Target, a DUF2288 domain-containing protein from Pseudomonadota: MDSSQHIEIPTYDKLLGETARVSWAEIERMFAVGRVVEVAEPLDLIDVAQAFADDDKDRVRDWMQAGQVGHLADHNAARWAADNSLELWAVVVSPWVLVQERSKR

Starting binder, a nanobody (VHH) of 119 residues: QWQLVESGGGLVQAGGSLRLSCTASGFAVSNYYMGWYRQTAGNEREWVAMIDRIDFANYADSVKGRFTISRDNAKNTVYLQMNSLKPEDTAVYYCATDTQRGFIYTFYWGQGTPVTVSS

Folding the sequences together gives this model.
């Protein structure tokens, strides 16, 4: 157990229930203050959220190094802002808003 | 009462480095996520970096690879190490924390520390 403050860890089902489809307008202010983390489509958004909630530094680091999880880049934010038809899904694991663009249902 | 006090700003030549410090009182930085922001005259404050309670950090694209946020819980202090400084990094730098309720947040700000990067 690391030396960080210990918090109660939500279950996968609780995180799934807190996941919602969002518009860019709803997350724009969070992006402006650095809260938006992009999750690449091959990953299960809820598995990533669970890893953040579990303080699983190794899994998060591995995804970041692979380019699958990271800060939402300005060019991609601009694309999301320009196209209101995009399917964006979000879950909050404070302070982060984890957002995944889904290309197909 | 929560207070944040920034220090370490100054004048530096392009390519140089500075380390900013933000010392908190009234709360423990170990319990909160902390951020650095900057502001130029006539503009809104721009986010620079954020660190959560487990030291996961996020950076604005403009500073990624050059700036590093870190924390010393024993000194109740957050740092911003700024390397390879550019004239466009000239700004007043603020540290902040906030409370978040879903997508709504309320900020607690320091007084700011000015940084000037000359060419």
């Amino acid at each position: 157990m690391d030396s960080s403050q210990h918090i109660e860890i939500p279950t996968y089902d609780k995180l799934l229930g807190e996941t919602a489809r969002v518009s860019w307008a709803e997350i724009e202010r969070m992006f402006a203050v650095g809260r938006v983390v992009e999750v690449a489509e091959p990953l299960d958004l809820i598995d990533v959220a669970q890893a953040f909630a579990d303080d699983d530094k190794d899994r998060v680091r591995d995804w970041m190094q692979a380019g699958q999880v990271g800060h939402l880049a300005d060019h991609n934010a601009a694309r999301w802002a320009a196209d209101n038809s995009l399917e964006l899904w979000a879950v909050v694991v404070s302070p982060w808003v984890l957002v995944q663009e889904r290309s197909k249902r | 009462q929560w207070q944040l006090v920034e220090s370490g700003g100054g004048l530096v030549q392009a390519g140089g480095s500075l380390r900013l410090s933000c010392t908190a009182s009234g709360f423990a930085v170990s319990n909160y996520y902390m951020g650095w922001y900057r502001q130029t005259a006539g503009n809104e404050r721009e986010w620079v970096a954020m660190i959560d309670r487990i030291d996961f950090a996020n950076y604005a694209d403009s500073v990624k690879g050059r700036f590093t946020i870190s924390r010393d819980n024993a000194k109740n202090t957050v740092y911003l190490q700024m390397n390879s400084l550019k004239p466009e990094d000239t700004a007043v730098y603020y540290c902040a924390t906030d409370t978040q309720r879903g997508f709504i947040y309320t900020f607690y700000w320091g007084q700011g520390t000015p940084v000037t990067v000359s060419s």

Residues are numbered sequentially along each chain, without an antibody scheme. The site centres on target Pro95 and Trp96, which meet the binder's CDR1 and CDR2. On one flank, CDR2 reaches a hydrophobic patch of target Phe52, Val60 and Met64. On the other, CDR3 covers target Met30 and Arg35, while framework Trp47 rests against target Val33 and Gly34. Every structure and binding outcome here is computed rather than measured.

Each trial mutates the parent sequence, meaning the best design so far.

## Trial 1: A57T

The binder is changed by A57T, at a CDR2 alanine with no persistent target contact. Predicted binding shows no net effect, so the parent sequence stays. Thr57 makes a backbone hydrogen bond to target His71 while binder Asn58 loses its own bond to that residue, possibly an even trade.

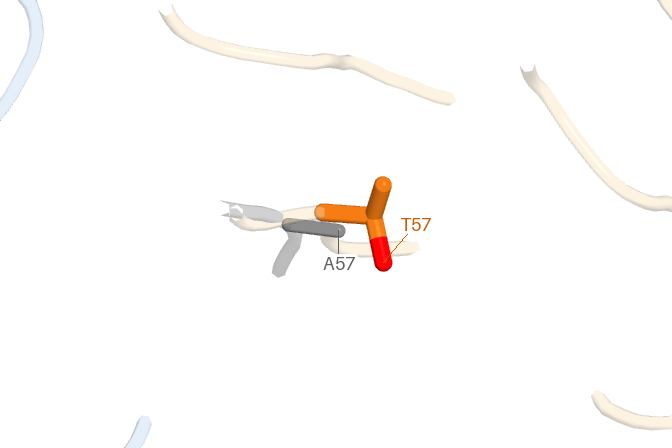
A57T, with no target residue near enough to draw; close-ups show old side chains in gray, new ones in orange and target residues in blue. These views use one predicted model apiece and draw its polar contacts as dashes; the description keeps to bonds found in a majority of the models.

## Trial 2: S30Y

S30Y replaces a CDR1 serine that has no lasting hold on the target. The computed verdict is a loss. The variant cannot be placed reliably, and the original contacts do not explain why.

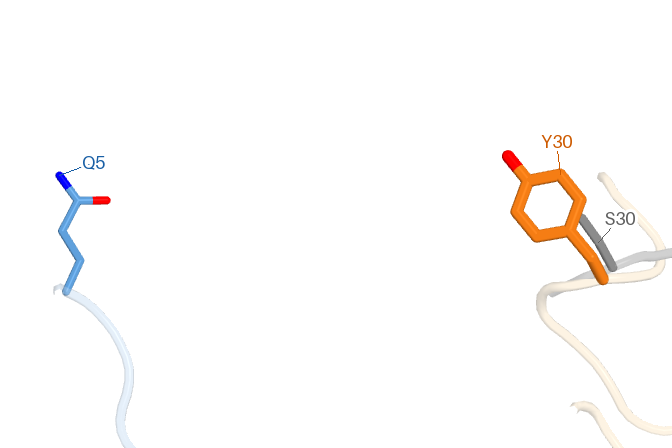
S30Y beside target Gln5.

## Trial 3: D52V

D52V removes a CDR2 aspartate that lies against target Pro95 and Trp96 and hydrogen bonds to the latter. In the modelled complex, the variant binds far less favorably than the parent sequence. No dependable pose emerges. Valine's side chain cannot hydrogen bond, so the binder probably loses a polar anchor at the centre of the site.

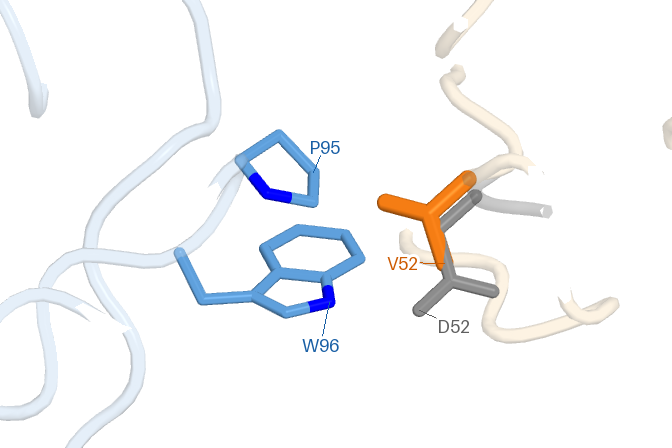
D52V laid onto the parent pose, with target Pro95 and Trp96.

## Trial 4: F56Y

F56Y adds a hydroxyl to the CDR2 ring that sits among target Phe52, Val60, Met64 and Trp96. Predicted affinity worsens, and the binding geometry becomes uncertain. A hydroxyl is costly to bury without a partner, and this greasy patch may offer neither a partner nor room.

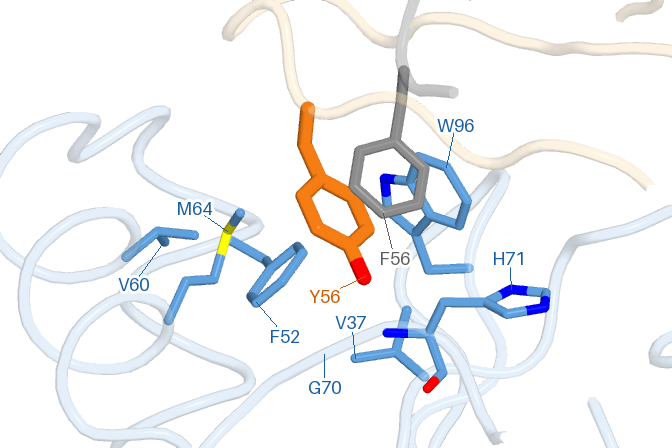
F56Y among target Phe52, Val60, Met64, His71 and Trp96.

## Trial 5: Y33F and G102P

Tyr33 in CDR1 contacts target Pro95, and Gly102 in CDR3 just grazes target Met30. Carrying Y33F and G102P, the binder is greatly impaired in predicted binding, with no trustworthy pose. Proline may distort CDR3, but its effect cannot be separated from that of the missing hydroxyl.

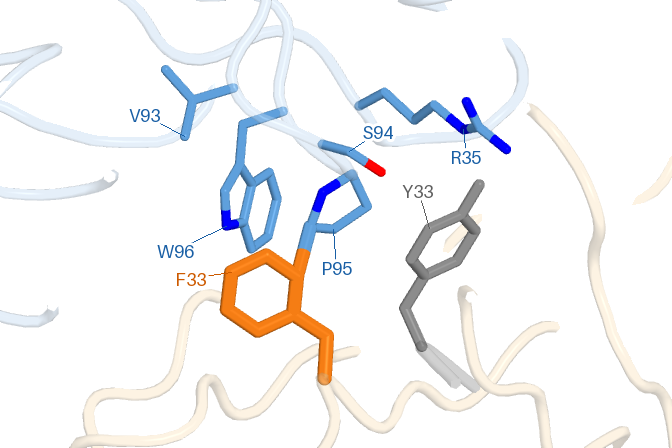
Y33F with target Arg35, Ser94, Pro95 and Trp96.

## Trial 6: Y33S and G102I

The same two binder residues, next to target Pro95 and Met30, are changed by Y33S and G102I. A large predicted impairment follows, and the complex is again poorly defined. Both pairs remove Gly102, hinting that the loop needs its flexibility or small size, though neither isolates it.

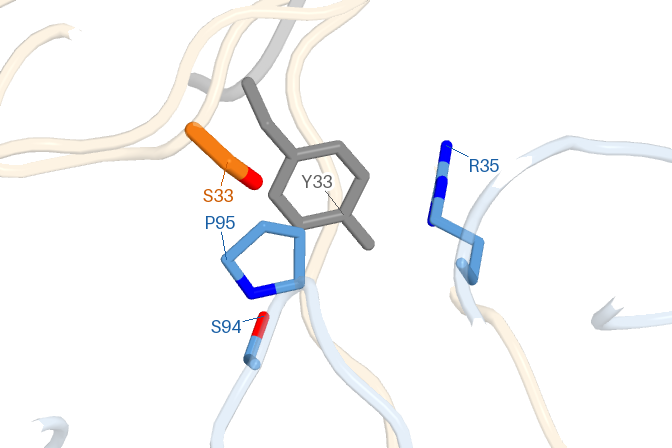
Y33S with target Arg35, Ser94 and Pro95.

## Trial 7: D98E and I104F

In CDR3, D98E lengthens an aspartate that forms a salt bridge with target Arg35, and I104F replaces a residue with no stable contact. The predicted verdict is a loss, without a reliable pose. Glutamate keeps the charge, so the bridge may depend on reach, although the new phenylalanine could equally be responsible.

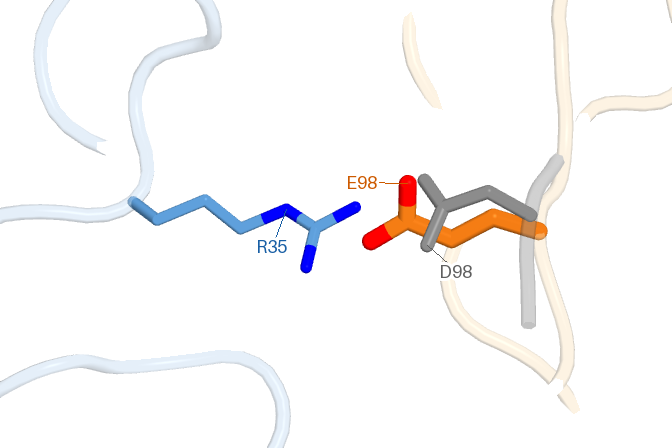
D98E laid onto the parent pose, with target Arg35.

## Trial 8: Y105R

Y105R replaces the CDR3 tyrosine lying on target Met30. The variant is modelled to bind far less favorably than the parent sequence and finds no convincing orientation. A positive charge is probably unwelcome against a methionine and so near target Arg35.

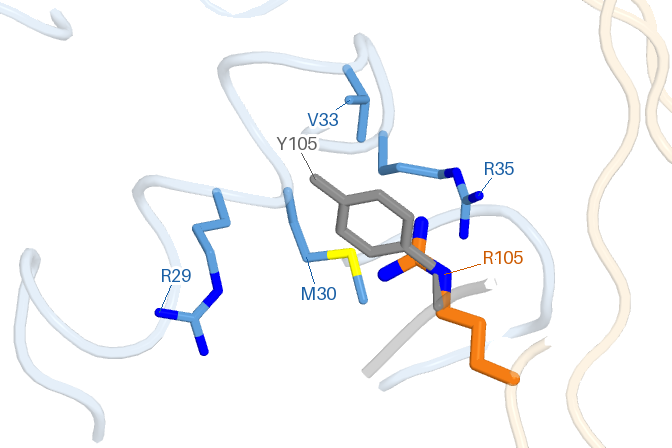
Y105R laid onto the parent pose, with target Arg29, Met30, Val33 and Arg35.

## Trial 9: D98Y and I104D

D98Y replaces the binder's salt bridge partner for target Arg35, while I104D puts an acid at a position without steady contact. Computed affinity worsens sharply, leaving the pose uncertain. Losing the bridge is a plausible cause, but either mutation may contribute.

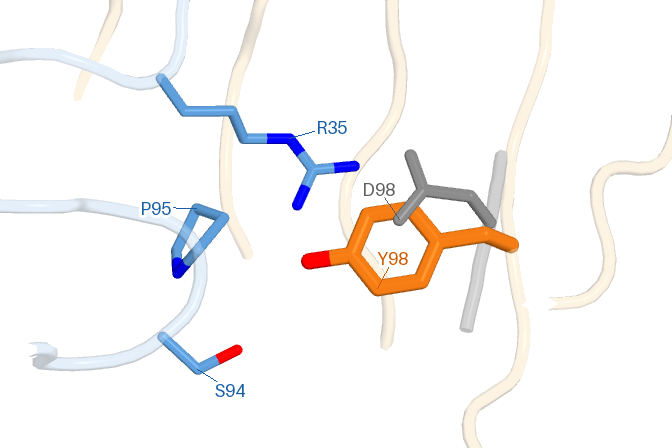
D98Y laid onto the parent pose, with target Arg35, Ser94 and Pro95.

## Trial 10: R53Q

Arg53 in CDR2 has no consistent partner in the starting complex. Carrying R53Q, the binder is impaired in predicted binding and cannot be positioned with confidence. Direct contacts give no reason, though the arginine's charge may complement nearby target Asp55.

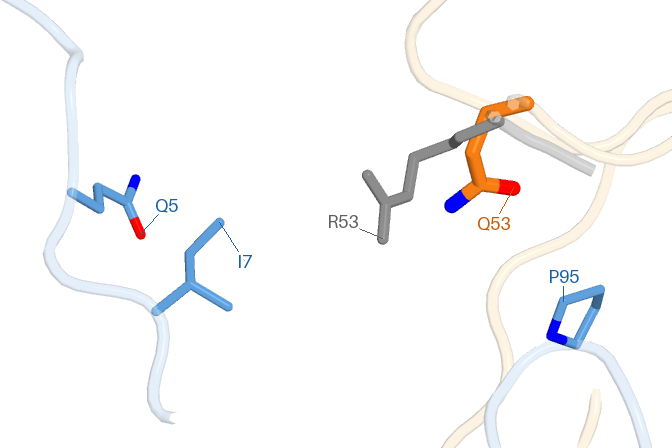
R53Q with target Gln5, Ile7 and Pro95.

## Trial 11: Q100G

Q100G strips away a CDR3 side chain that touches target Met30 and hydrogen bonds to target Arg35 and Ser94. What follows is a predicted impairment, with no well-defined complex. Glycine cannot replace those side-chain interactions and may also loosen the loop.

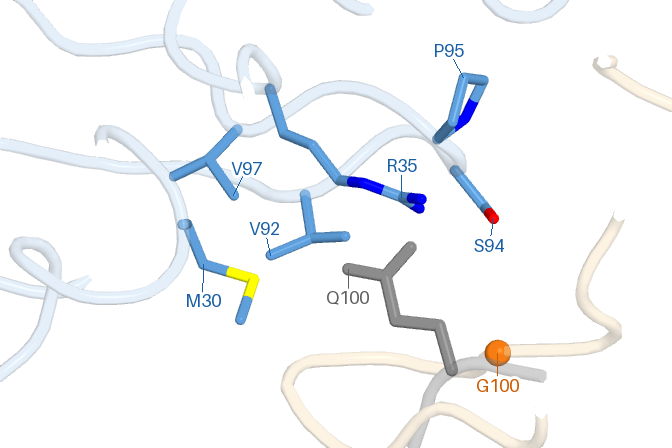
Q100G with target Met30, Arg35, Ser94 and Pro95.

## Trial 12: I54D

I54D changes the CDR2 isoleucine that leans on target Asp55 and Lys57. The computed verdict is a heavy loss. There is no reliable pose to inspect, but lost nonpolar packing and repulsion from target Asp55 plausibly outweigh any attraction to the lysine.

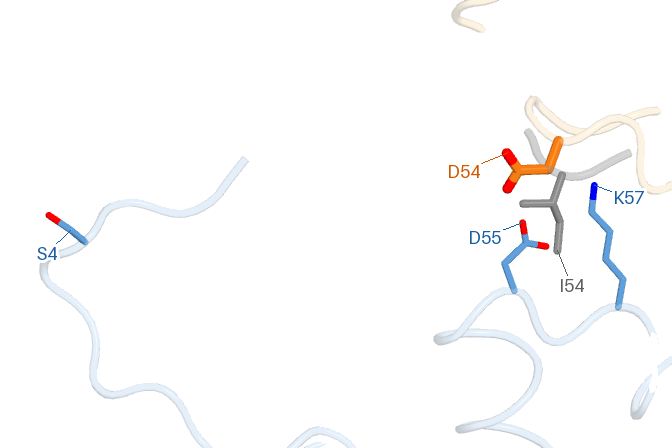
I54D with target Ser4, Asp55 and Lys57.

## Trial 13: R53W

R53W returns to binder Arg53, which lacks a steady contact. In the model, the variant binds less favorably than the parent sequence, and its placement is doubtful. Glutamine and tryptophan are very different replacements, which suggests that the lost positive charge is the common cause.

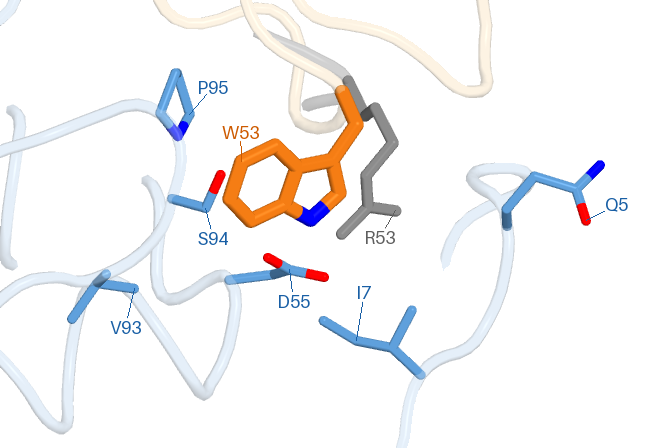
R53W laid onto the parent pose, with target Gln5, Ile7, Asp55 and Pro95.

## Trial 14: A57T and Y105I

A57T, at the alanine without a steady contact, now accompanies Y105I, at the tyrosine on target Met30. Predicted affinity improves greatly, and both mutations enter the parent sequence.

Ile105 packs against both Met30 and Arg35 of the target, and Thr57 again takes over from binder Asn58 in bonding to target His71. Binder Phe103 picks up target Val22, while binder Gln100 gains target Pro95 but loses its bond to target Ser94. Since A57T alone is neutral, Y105I probably supplies most of the gain, although the two may cooperate. A compact, branched hydrocarbon seems to fit beside the methionine and the arginine's stem better than a broad ring does.

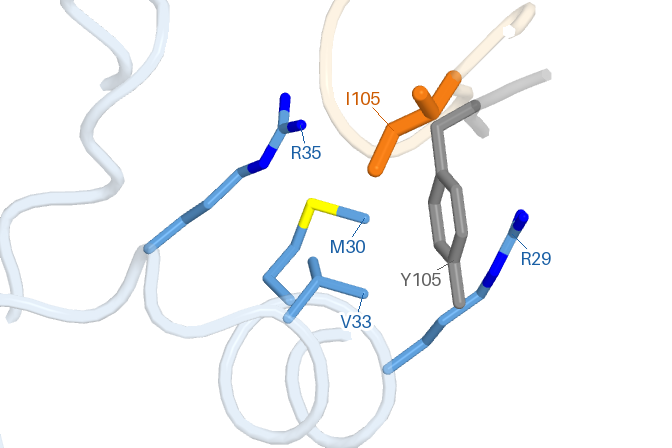
Y105I with target Arg29, Met30, Val33 and Arg35.

## Trial 15: Y33A

Binder Tyr33 now touches target Gln5, Ser94 and Pro95, with a backbone hydrogen bond to Gln5. Carrying Y33A, the binder is improved in predicted binding and becomes the parent sequence.

Ala33 keeps only the Pro95 contact. Binder Tyr32 also releases target Gln5, and binder Gln100 recovers its bond to target Ser94. Removing the ring may let the central loops seat better. Because the tyrosine is dispensable here, suspicion for trials 5 and 6 shifts toward the Gly102 mutations.

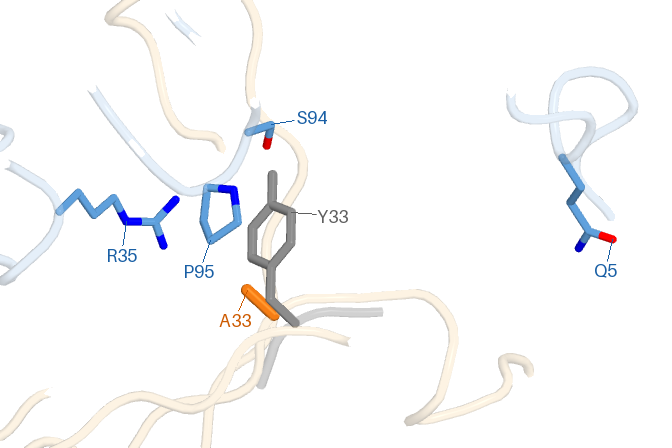
Y33A with target Gln5, Arg35, Ser94 and Pro95.

## Trial 16: I54L and I105F

The binder is changed by I54L, against target Asp55 and Lys57, and I105F, against target Met30 and Arg35. A large impairment in computed binding follows. Leu54 keeps the same partners, but Phe105 loses target Arg35, as does the hydrogen bond from binder Gln100. Contacts with target Glu26 and Trp96 are lost too. This fits a ring being less suitable at position 105, though I54L may share the blame.

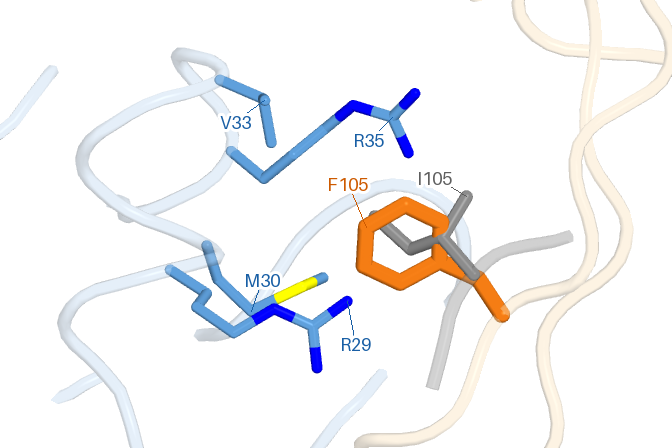
I105F with target Arg29, Met30, Val33 and Arg35.

## Trial 17: F56P and F107H

F56P replaces the ring now resting on target Phe52, Lys57 and Val60, and F107H alters a CDR3 residue that only brushes target Val33 and Arg35. The predicted verdict is a severe loss. Neither new residue holds a contact, the binder shifts, and interactions with target Ser94, Pro95 and Trp96 drop away. Vacating the hydrophobic patch is a likely cause, but the two mutations are not separated.

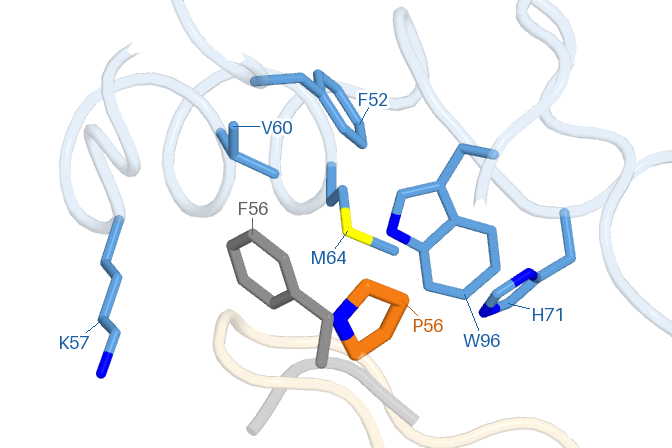
F56P with target Phe52, Lys57, Val60, Met64 and Trp96.

## Trial 18: F56L

F56L replaces that same ring on target Phe52, Lys57 and Val60. In the modelled complex, the variant binds more favorably and becomes the parent sequence. Leu56 keeps target Phe52 and exchanges the other partners for Met64, His71 and Trp96, while binder Asn58 comes off that tryptophan. Leucine probably fits this recess more closely while staying fully nonpolar.

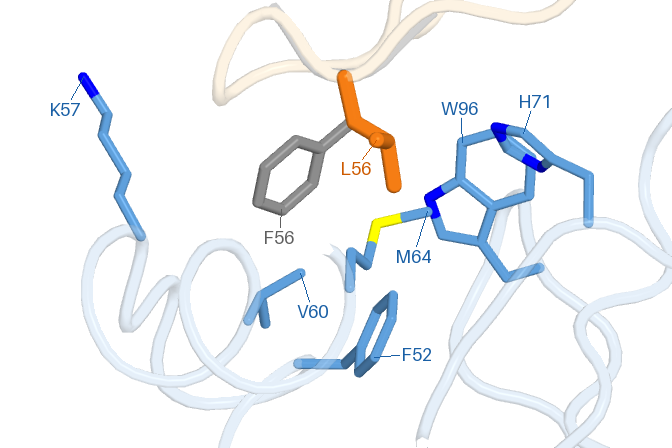
F56L with target Phe52, Met64, His71 and Trp96.

## Trial 19: I105E

I105E puts an acid in place of the isoleucine on target Met30 and Arg35. Predicted affinity worsens greatly, so the parent sequence stands. Glu105 does form a salt bridge with target Arg35, but both it and binder Phe103 lose target Met30. The ion pair apparently cannot repay the lost hydrophobic packing.

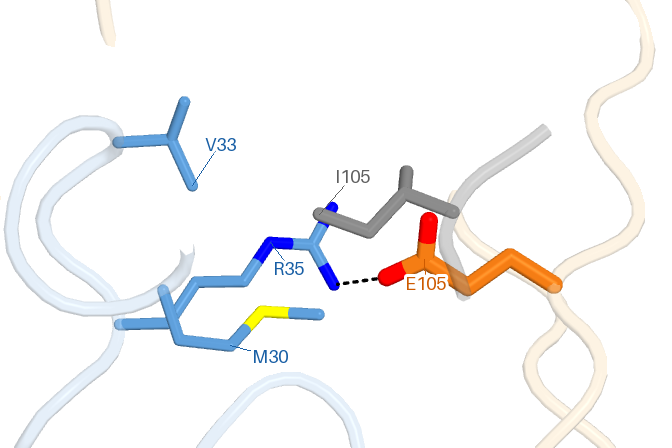
I105E with target Met30, Val33 and Arg35.

## The design and its target

The best design comes from trial 18 and carries Y33A, F56L, A57T and Y105I: QWQLVESGGGLVQAGGSLRLSCTASGFAVSNYAMGWYRQTAGNEREWVAMIDRIDLTNYADSVKGRFTISRDNAKNTVYLQMNSLKPEDTAVYYCATDTQRGFIITFYWGQGTPVTVSS

It is predicted to bind far better than the start, through a confidently modelled interface.

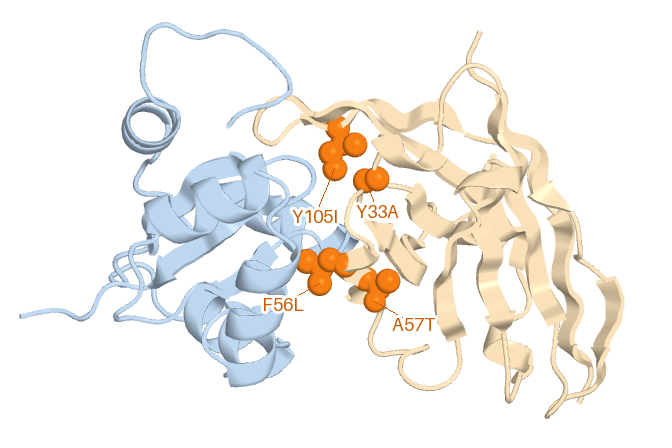
The whole final complex, with the target pale blue, the binder pale orange and side chains that differ from the start as orange spheres.

The predictions favor medium-sized aliphatic side chains on both flanks: binder Leu56 against target Phe52, Met64 and Trp96, and binder Ile105 against target Met30 and Arg35. Binder Phe103 and Trp47 add further nonpolar packing, though neither is varied. At the centre, a small alanine at binder position 33 is preferred to tyrosine beside target Pro95.

They also favor keeping the polar anchors, with binder Asp52 bonded to target Trp96, and binder Gln100 and probably Asp98 holding target Arg35. Near target Asp55, the preferred binder residues are a nonpolar Ile54 and a positive Arg53, which forms a salt bridge with it in the final model.

On the binder, the predictions argue against either charge at 105, an acid at 54, a tyrosine at 56, and removing the hydrogen-bonding groups at 52 or 100. More tentatively, since the evidence comes from paired mutations, they disfavor a ring at 105, proline at 56 and replacing Gly102.